# Side-chain preferences of a nanobody modelled against a 4-oxalocrotonate tautomerase-like protein

A lone aspartate stands out on an otherwise mostly uncharged, largely helical patch of the target, a bacterial 4-oxalocrotonate tautomerase-like domain-containing protein. The binder is a nanobody (VHH) of 117 residues. All structures and outcomes described here are computed predictions, and none has been tested experimentally.

Target sequence: MPIVEVHLVEGAHTPTQLAGLLTGLSARYAEVLDSPLSRIRAYLTLHEPGHWSTGGEPGVPAPYFTAIVLAGRPAEQRHRLLAAFTDVVVDVLGVDREVVRGRIIQVDPDDWGIGGVPASAARRAEIAARES

Starting nanobody sequence: QVQLAESGGGLVQPGGSLRLSCSASGGDFKKFDMGWYRQAPGKQRELVASILTVLFVVTNYADSVKGRFTISRDNVEKRVYLEMNNLKPEDTAVYYCNAYRKMTHYWGQGTQVTVSS

Structure prediction before any mutation:
């Protein structure tokens, strides 16, 4: 279920950096959440420079990530995700830490499908353990 | 702030092999996306292979060289290698070592590879 998306300016980073970012984000996600790697989805959305602005300056890179987790994860764990994802972005892409932004989006387990079944039903015991 | 020097180019017969080497100085070598580009006469410079070792080893290859070329690096000695096997006439080009970080490319002087009978 854990999902992370990174918004980037197209052409600012090499294909190897983009692959390294996806691999690094996935690994840190699995580590912080104690989640099987197979559950994690990471992807990029590349924006044409003319469709991106940072501080009013067209095409200036400033990576922005969004991550989706099921509601019930402790705040400490969610804060560790914010830090870990920022670390990966900085280390792999070489951007200044101060320009990176990211957010965690919590989703109600009743509103998340796993093979068409709500996570509240499919993973009931696992979710209850996180909330305790 | 990175200086790059290539070696190992030369003349080779089709089907032959060659190993390019690139030495680097300056900068924090292990954090750079290191790579090889090539430029044939009248063509644009193109990526051949690249390698990043931040967190994990990640490689990328041009489709035209995949399975025939292998990129590797030595972070202690600050070197990058390109093992080129089963060389074809269309591989003839000047090969450039490249380092990329913080939206800046650093280039070597280039080494000529010629694949001809």
């Amino acid at each position: 279920m854990p999902i992370v998306e990174v918004h980037l300016v197209e052409g600012a980073h090499t294909p190897t950096q983009l692959a390294g970012l996806l691999t690094g984000l996935s690994a840190r996600y699995a580590e912080v959440l104690d989640s099987p790697l197979s559950r994690i989805r990471a992807y990029l959305t590349l924006h044409e420079p003319g469709h991106w602005s940072t501080g009013g300056e067209p095409g200036v890179p400033a990576p922005y990530f969004t991550a989706i987790v099921l509601a019930g994860r402790p705040a400490e764990q969610r804060h560790r995700l914010l830090a870990a994802f920022t670390d990966v972005v900085v280390d792999v892409l070489g951007v200044d830490r101060e320009v990176v932004r990211g957010r965690i989006i919590q989703v109600d387990p009743d509103d998340w499908g796993i093979g068409g079944v709500p996570a509240s039903a499919a993973r009931r015991a696992e979710i209850a353990a996180r909330e305790s | 702030q990175v200086q790059l020097a290539e070696s190992g180019g030369g003349l080779v017969q089709p089907g032959g092999s060659l190993r390019l080497s690139c030495s680097a100085s300056g900068g924090d070598f292990k954090k750079f996306d290191m790579g090889w580009y090539r430029q044939a006469p009248g063509k644009q410079r193109e990526l051949v292979a690249s390698i990043l070792t931040v967190l994990f080893v990640v490689t990328n290859y041009a489709d035209s060289v995949k399975g025939r070329f292998t990129i590797s690096r030595d972070n202690v000695e600050k070197r990058v290698y390109l093992e080129m096997n089963n060389l074809k006439p269309e591989d003839t080009a000047v090969y450039y070592c490249n380092a990329y970080r913080k939206m800046t490319h650093y280039w070597g002087q280039g080494t000529q590879v010629t694949v001809s009978s």

Residues are numbered sequentially along each chain, not by an antibody scheme. Each variant is made from, and compared with, the parent sequence, meaning the best design up to that point.

## The nanobody's binding loops

The first variant, I51T/L55V, changes two aliphatic residues in the nanobody's CDR2. Neither has an identifiable partner, because the starting design cannot be placed reliably on the target. The variant ranks worse, and its placement is also uncertain. Both mutations remove hydrophobic surface, but their effects cannot be separated.

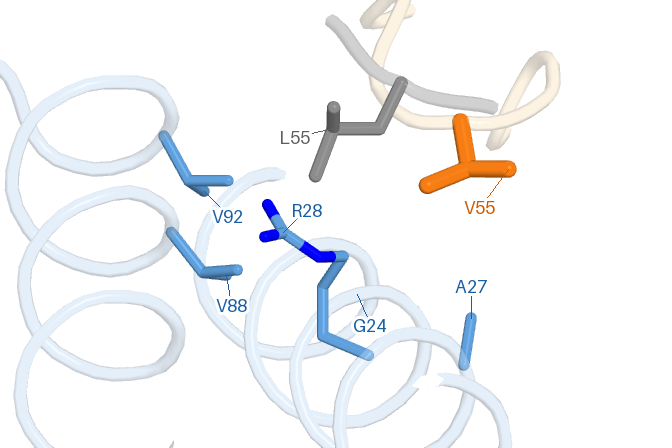
Binder mutation L55V with target G24, A27, R28, V88 and V92, showing the old side chain in gray, the new one in orange and target residues in blue. These views use one predicted model apiece and draw its polar contacts as dashes; some don't hold up in repeat predictions, and the text doesn't count them.

L55G removes the side chain of the same binder leucine and leaves I51 alone. It is predicted to weaken binding. No dependable binding geometry emerges, so lost hydrophobic surface and a more flexible loop are only possible explanations.

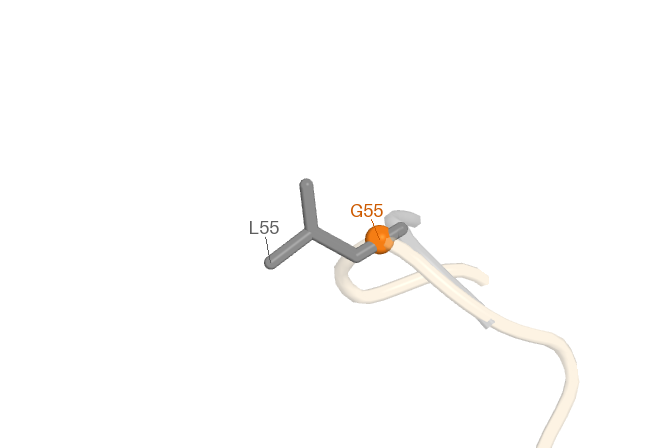
Binder mutation L55G, with the old binder laid onto the new pose and no target residue near enough to draw.

I51D puts an acid in place of a binder isoleucine whose contacts are unknown. This variant also ranks below the parent sequence and remains poorly placed. This position usually faces a nanobody's core, so polar residues such as aspartate, or the earlier threonine, may unsettle the base of CDR2.

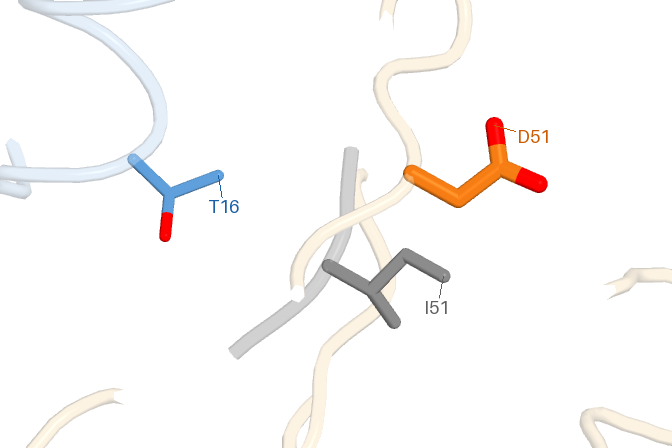
Binder mutation I51D with target T16.

In CDR3, M103N exchanges a methionine with no assignable partner for a shorter, polar amide. The result is a worse ranking. With neither complex well defined, the contacts offer no explanation.

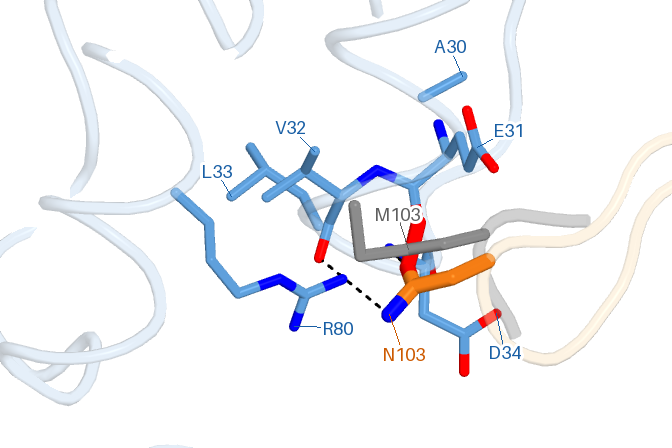
Binder mutation M103N with target A30, E31, V32, L33, D34 and R80, the old binder being laid onto the new pose.

D33R/V58H reverses a charge in CDR1 and replaces a CDR2 valine with histidine, again at positions with no established contacts. Predicted binding weakens. The docking stays unresolved, and the loss cannot be assigned to either mutation.

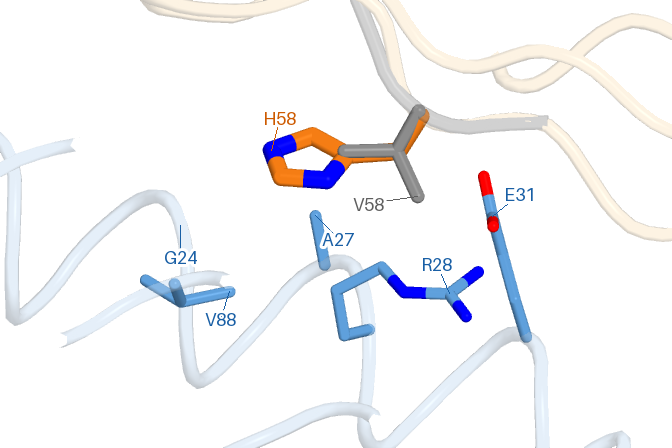
Binder mutation V58H with target G24, A27, R28, E31 and V88, the old binder being superposed on the new pose.

L52I/V54P introduces a β-branched isomer and a proline into CDR2, where the original residues have no defined partners. The pair ranks worse than the parent sequence and yields no reliable complex. Either mutation could restrict the shape of the loop, although no contact supports that inference.

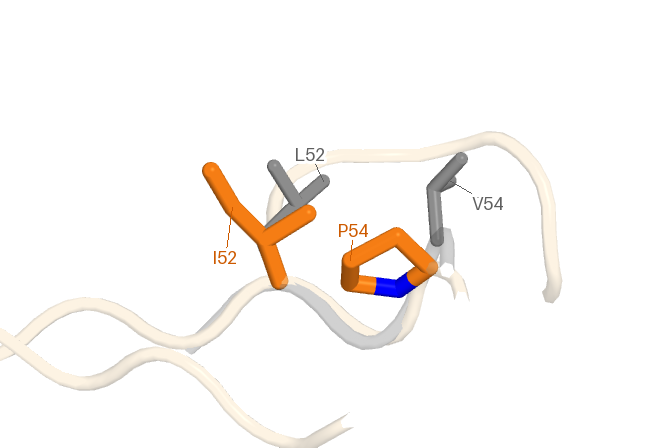
Binder mutations L52I/V54P, with the old binder superposed on the new pose and no target residue within drawing range.

D33E lengthens the CDR1 aspartate, which has no assignable contacts, by one methylene group. The variant ranks far better and becomes the parent sequence. The nanobody now adopts a defined position, with its E33 lying against target T14 and T16 and hydrogen-bonding to both. Since the charge is unchanged, the likely advantage is reach: glutamate can bring its carboxylate to the threonines at the start of a target helix.

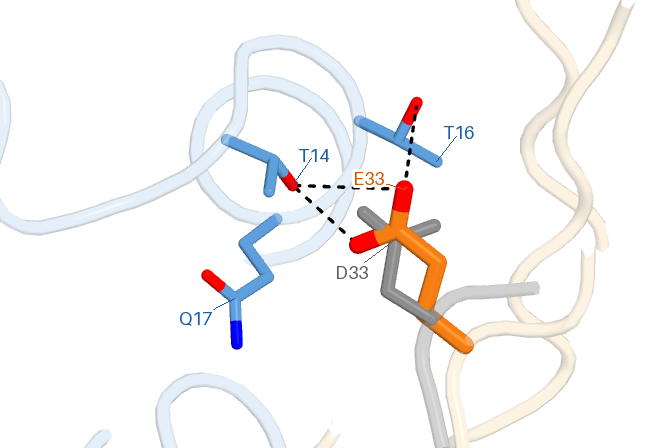
Binder mutation D33E with target T14, T16 and Q17.

## CDR2 and the target helices

S50V replaces a binder serine that hydrogen-bonds to target T16. The mutation is predicted to weaken binding. Valine still touches T16 but has no hydroxyl, which suggests that this threonine is better served by a polar partner than by nonpolar contact alone.

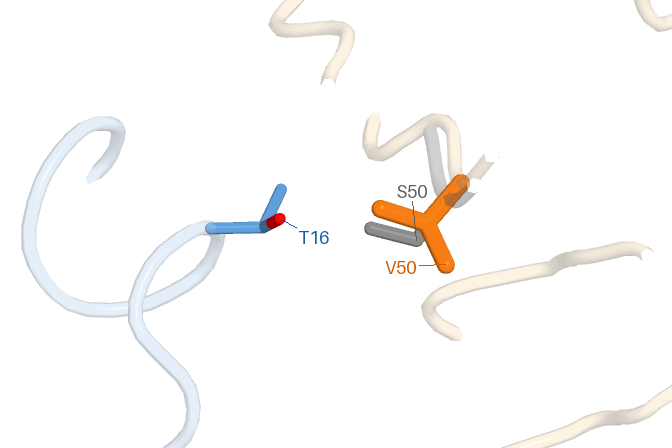
Binder mutation S50V with target T16.

L52G strips away a binder side chain that rests against target T16 and Q17. The variant ranks far worse, and the nanobody can no longer be placed with confidence. The leucine probably supplies close packing beside the hydrogen bonds to T16, and glycine may also loosen the loop.

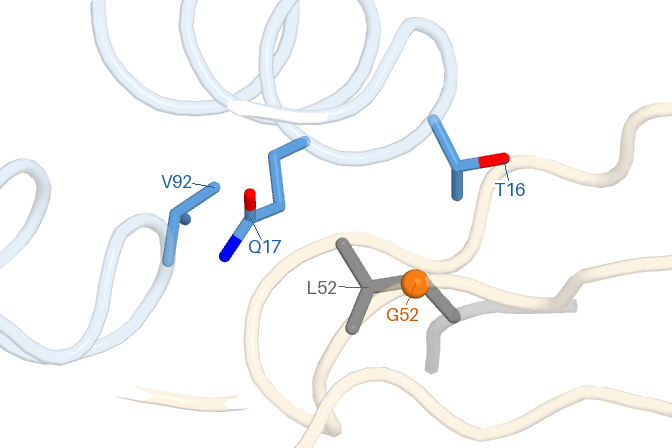
Binder mutation L52G with target T16, Q17 and V92.

L55K puts a positive charge where the binder's leucine contacts target G24 and V88. It ranks worse than the parent sequence. The lysine forms a salt bridge with target D91, but the leucine's contacts disappear, and binder L52, F56 and Y100 lose their packing against target T16, A27 and Q17, respectively. An ion pair apparently does not repay this wider loss of fit.

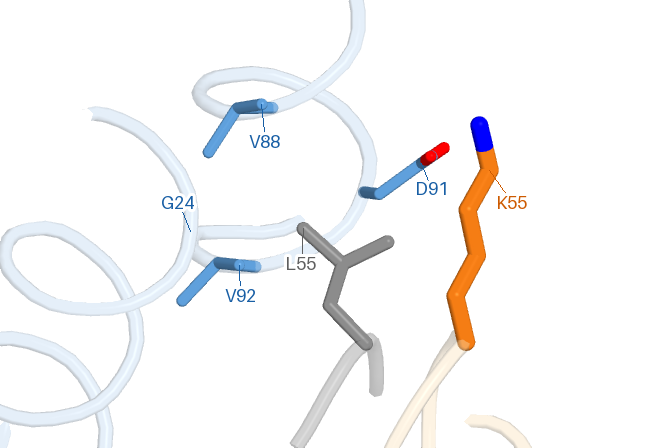
Binder mutation L55K with target G24, V88, D91 and V92.

L55S/M103F changes that same leucine, next to target G24 and V88, along with a CDR3 methionine that only grazes target A12. Together the mutations are predicted to weaken binding. Binder F103 meets target A12, H13 and P61, whereas S55 has no lasting partner, and binder F56 trades contact with target A27 for G20. Loss of the leucine may outweigh the new aromatic contacts, but this variant does not isolate either mutation.

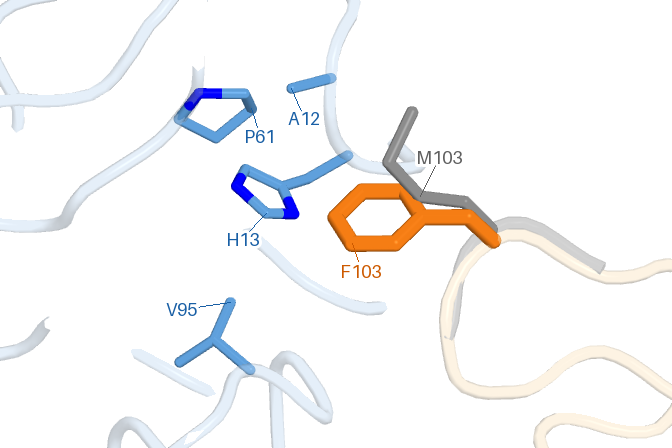
Binder mutation M103F with target A12, H13, P61 and V95.

V58I adds one carbon to a binder valine that touches target T16. This variant ranks better, and I58 joins E33 in the parent sequence. The isoleucine keeps the T16 contact and extends along the same helical face to G20 and T23. Target G20 has no side chain and probably leaves a shallow hollow that the longer residue fills more completely.

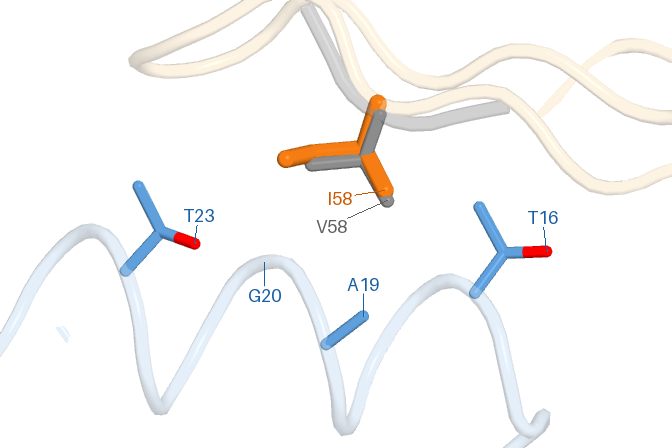
Binder mutation V58I with target T16, A19, G20 and T23.

## The CDR1 and CDR3 side of the interface

E33Q converts the binder carboxylate that hydrogen-bonds to target T14 and T16 into a neutral amide of similar size. The ranking is worse. Q33 still lies against both threonines and bonds to T14, but the hydrogen bond to T16 is gone. Taken with the starting aspartate, this suggests that the position needs both glutamate's length and its charged acceptor oxygens.

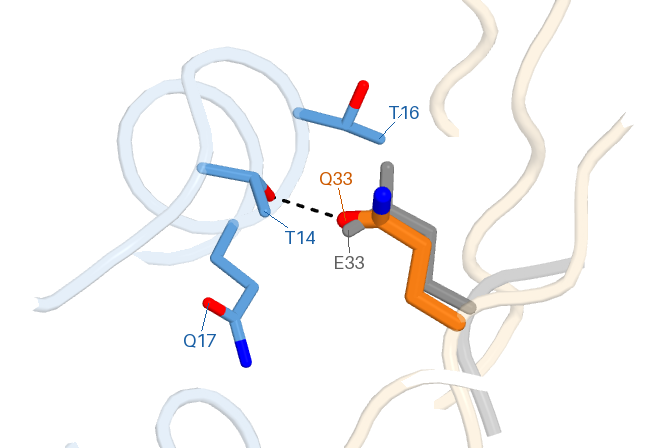
Binder mutation E33Q with target T14, T16 and Q17.

F32Y/K102T adds a hydroxyl to a CDR1 phenylalanine with no persistent target contact and replaces a CDR3 lysine that lies against target G94. The combination is predicted to strengthen binding, and both mutations pass into the parent sequence. Y32 likewise has no steady partner, and T102 retains the G94 contact. The gains appear at binder R101, which now hydrogen-bonds through its backbone to target Q17, bonds to the backbone of target V90 and touches G94. The benefit may therefore be an indirect repositioning of R101, caused by either mutation or both.

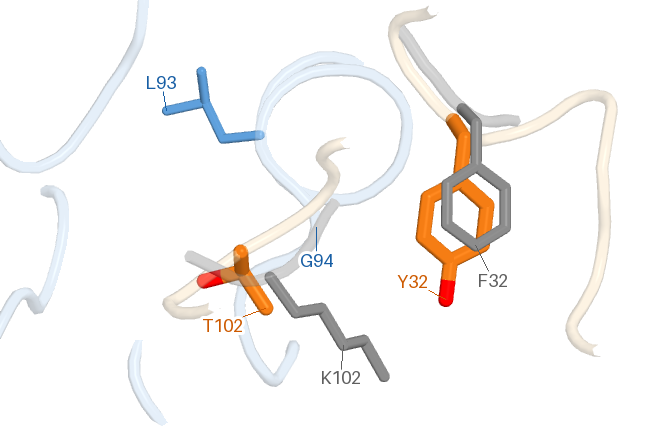
Binder mutations F32Y/K102T with target L93 and G94.

## The D91 helix and the A12 loop of the target

V54A trims a binder valine that sits against target D91 and V92. Predicted binding weakens sharply. Alanine still touches both residues, and the backbone of binder L55 gains a hydrogen bond to D91. Elsewhere, however, binder L52, F56 and I58 lose contact with target T16, A27 and T23, respectively. Valine's bulk may hold CDR2 in a position that lets it engage both target helices at once.

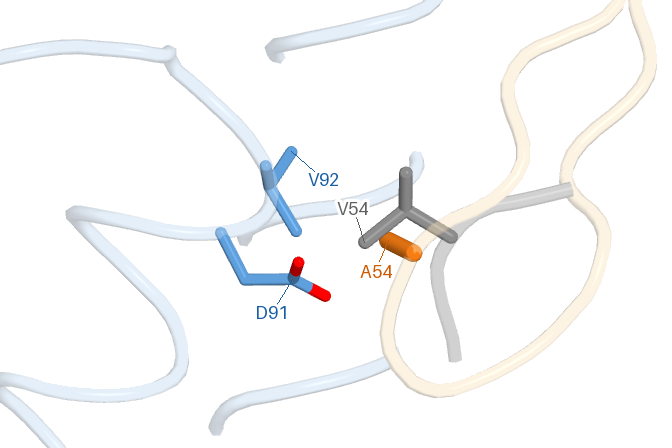
Binder mutation V54A with target D91 and V92.

M103G removes a CDR3 side chain that has no stable target contact in the current parent sequence. The ranking is essentially unchanged, and the methionine is kept. Glycine makes no lasting contact either, so the side chain appears dispensable in this complex. The earlier loss with M103N arose in a poorly placed design and remains unexplained.

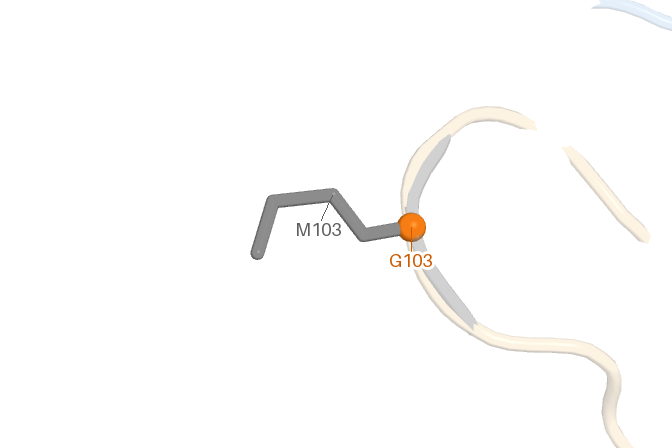
Binder mutation M103G, with no target residue close enough to be shown.

L55T substitutes a short, polar, β-branched residue for the binder leucine that contacts target V88. The variant ranks far below the parent sequence and loses its well-defined position on the target. Every variant that replaces this leucine, whether with valine, glycine, lysine, serine or threonine, ranks worse, although the valine and serine variants carry second mutations. The simplest inference is that the surface around V88 favors a nonpolar side chain of leucine's length and shape.

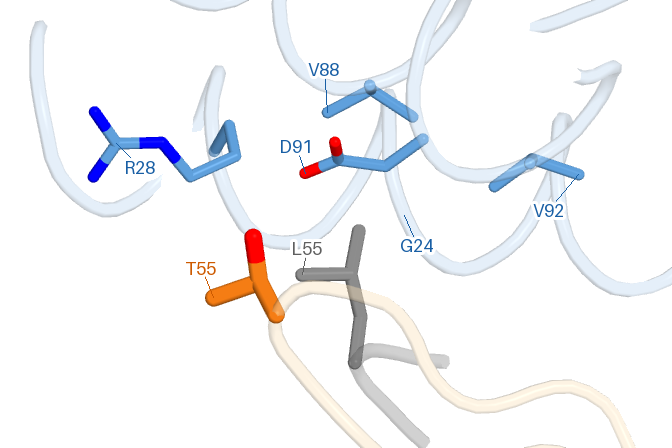
Binder mutation L55T with target G24, R28, V88, D91 and V92.

## The interface as a whole

The best design is F32Y/D33E/V58I/K102T. It ranks far better than the starting nanobody, and its interface is predicted with moderate confidence.

Final nanobody sequence: QVQLAESGGGLVQPGGSLRLSCSASGGDFKKYEMGWYRQAPGKQRELVASILTVLFVITNYADSVKGRFTISRDNVEKRVYLEMNNLKPEDTAVYYCNAYRTMTHYWGQGTQVTVSS

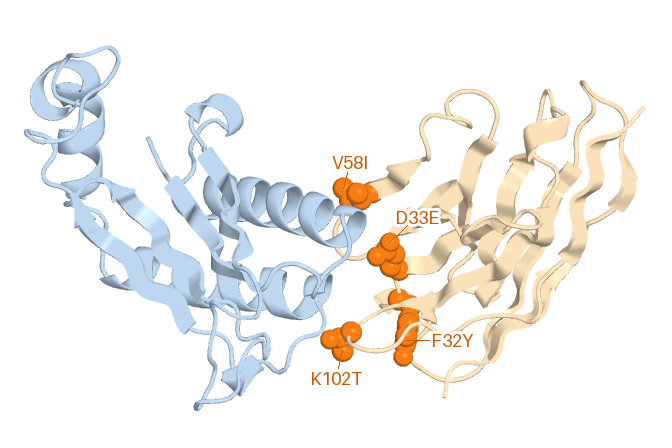
The final complex, with the target in pale blue, the binder in pale orange and the side chains that differ from the start as orange spheres.

The predictions favor a polar anchor at target T14 and T16. Glutamate at binder position 33 hydrogen-bonds to both and outranks aspartate and glutamine. Serine at binder position 50 offers a hydroxyl to T16, while leucine at position 52 covers T16 and Q17.

Beside this anchor, the models favor hydrophobic CDR2 side chains large enough to span the two target helices. Binder V54 meets target D91 and V92, L55 meets V88, and I58 runs along T16, G20 and T23. Binder F56 covers target T23, G24 and A27, although no variant tests an alternative there.

CDR3 adds hydrogen bonds to the target backbone, from binder Y100 to A12 and from binder R101 to V90 and D91. These roles also rest on modelled contacts alone. Binder Y32 and T102 are supported only as a pair, and position 103 seems to contribute little in this complex.

The predictions argue against shrinking binder residues 52, 54 or 55, placing an acid at 51, or giving up the hydrogen bonds to target T16. They also disfavor trading L55 for a salt bridge with target D91. What they favor is a binder that keeps its hydrogen bonds to the target threonines while fitting nonpolar side chains closely against both helices.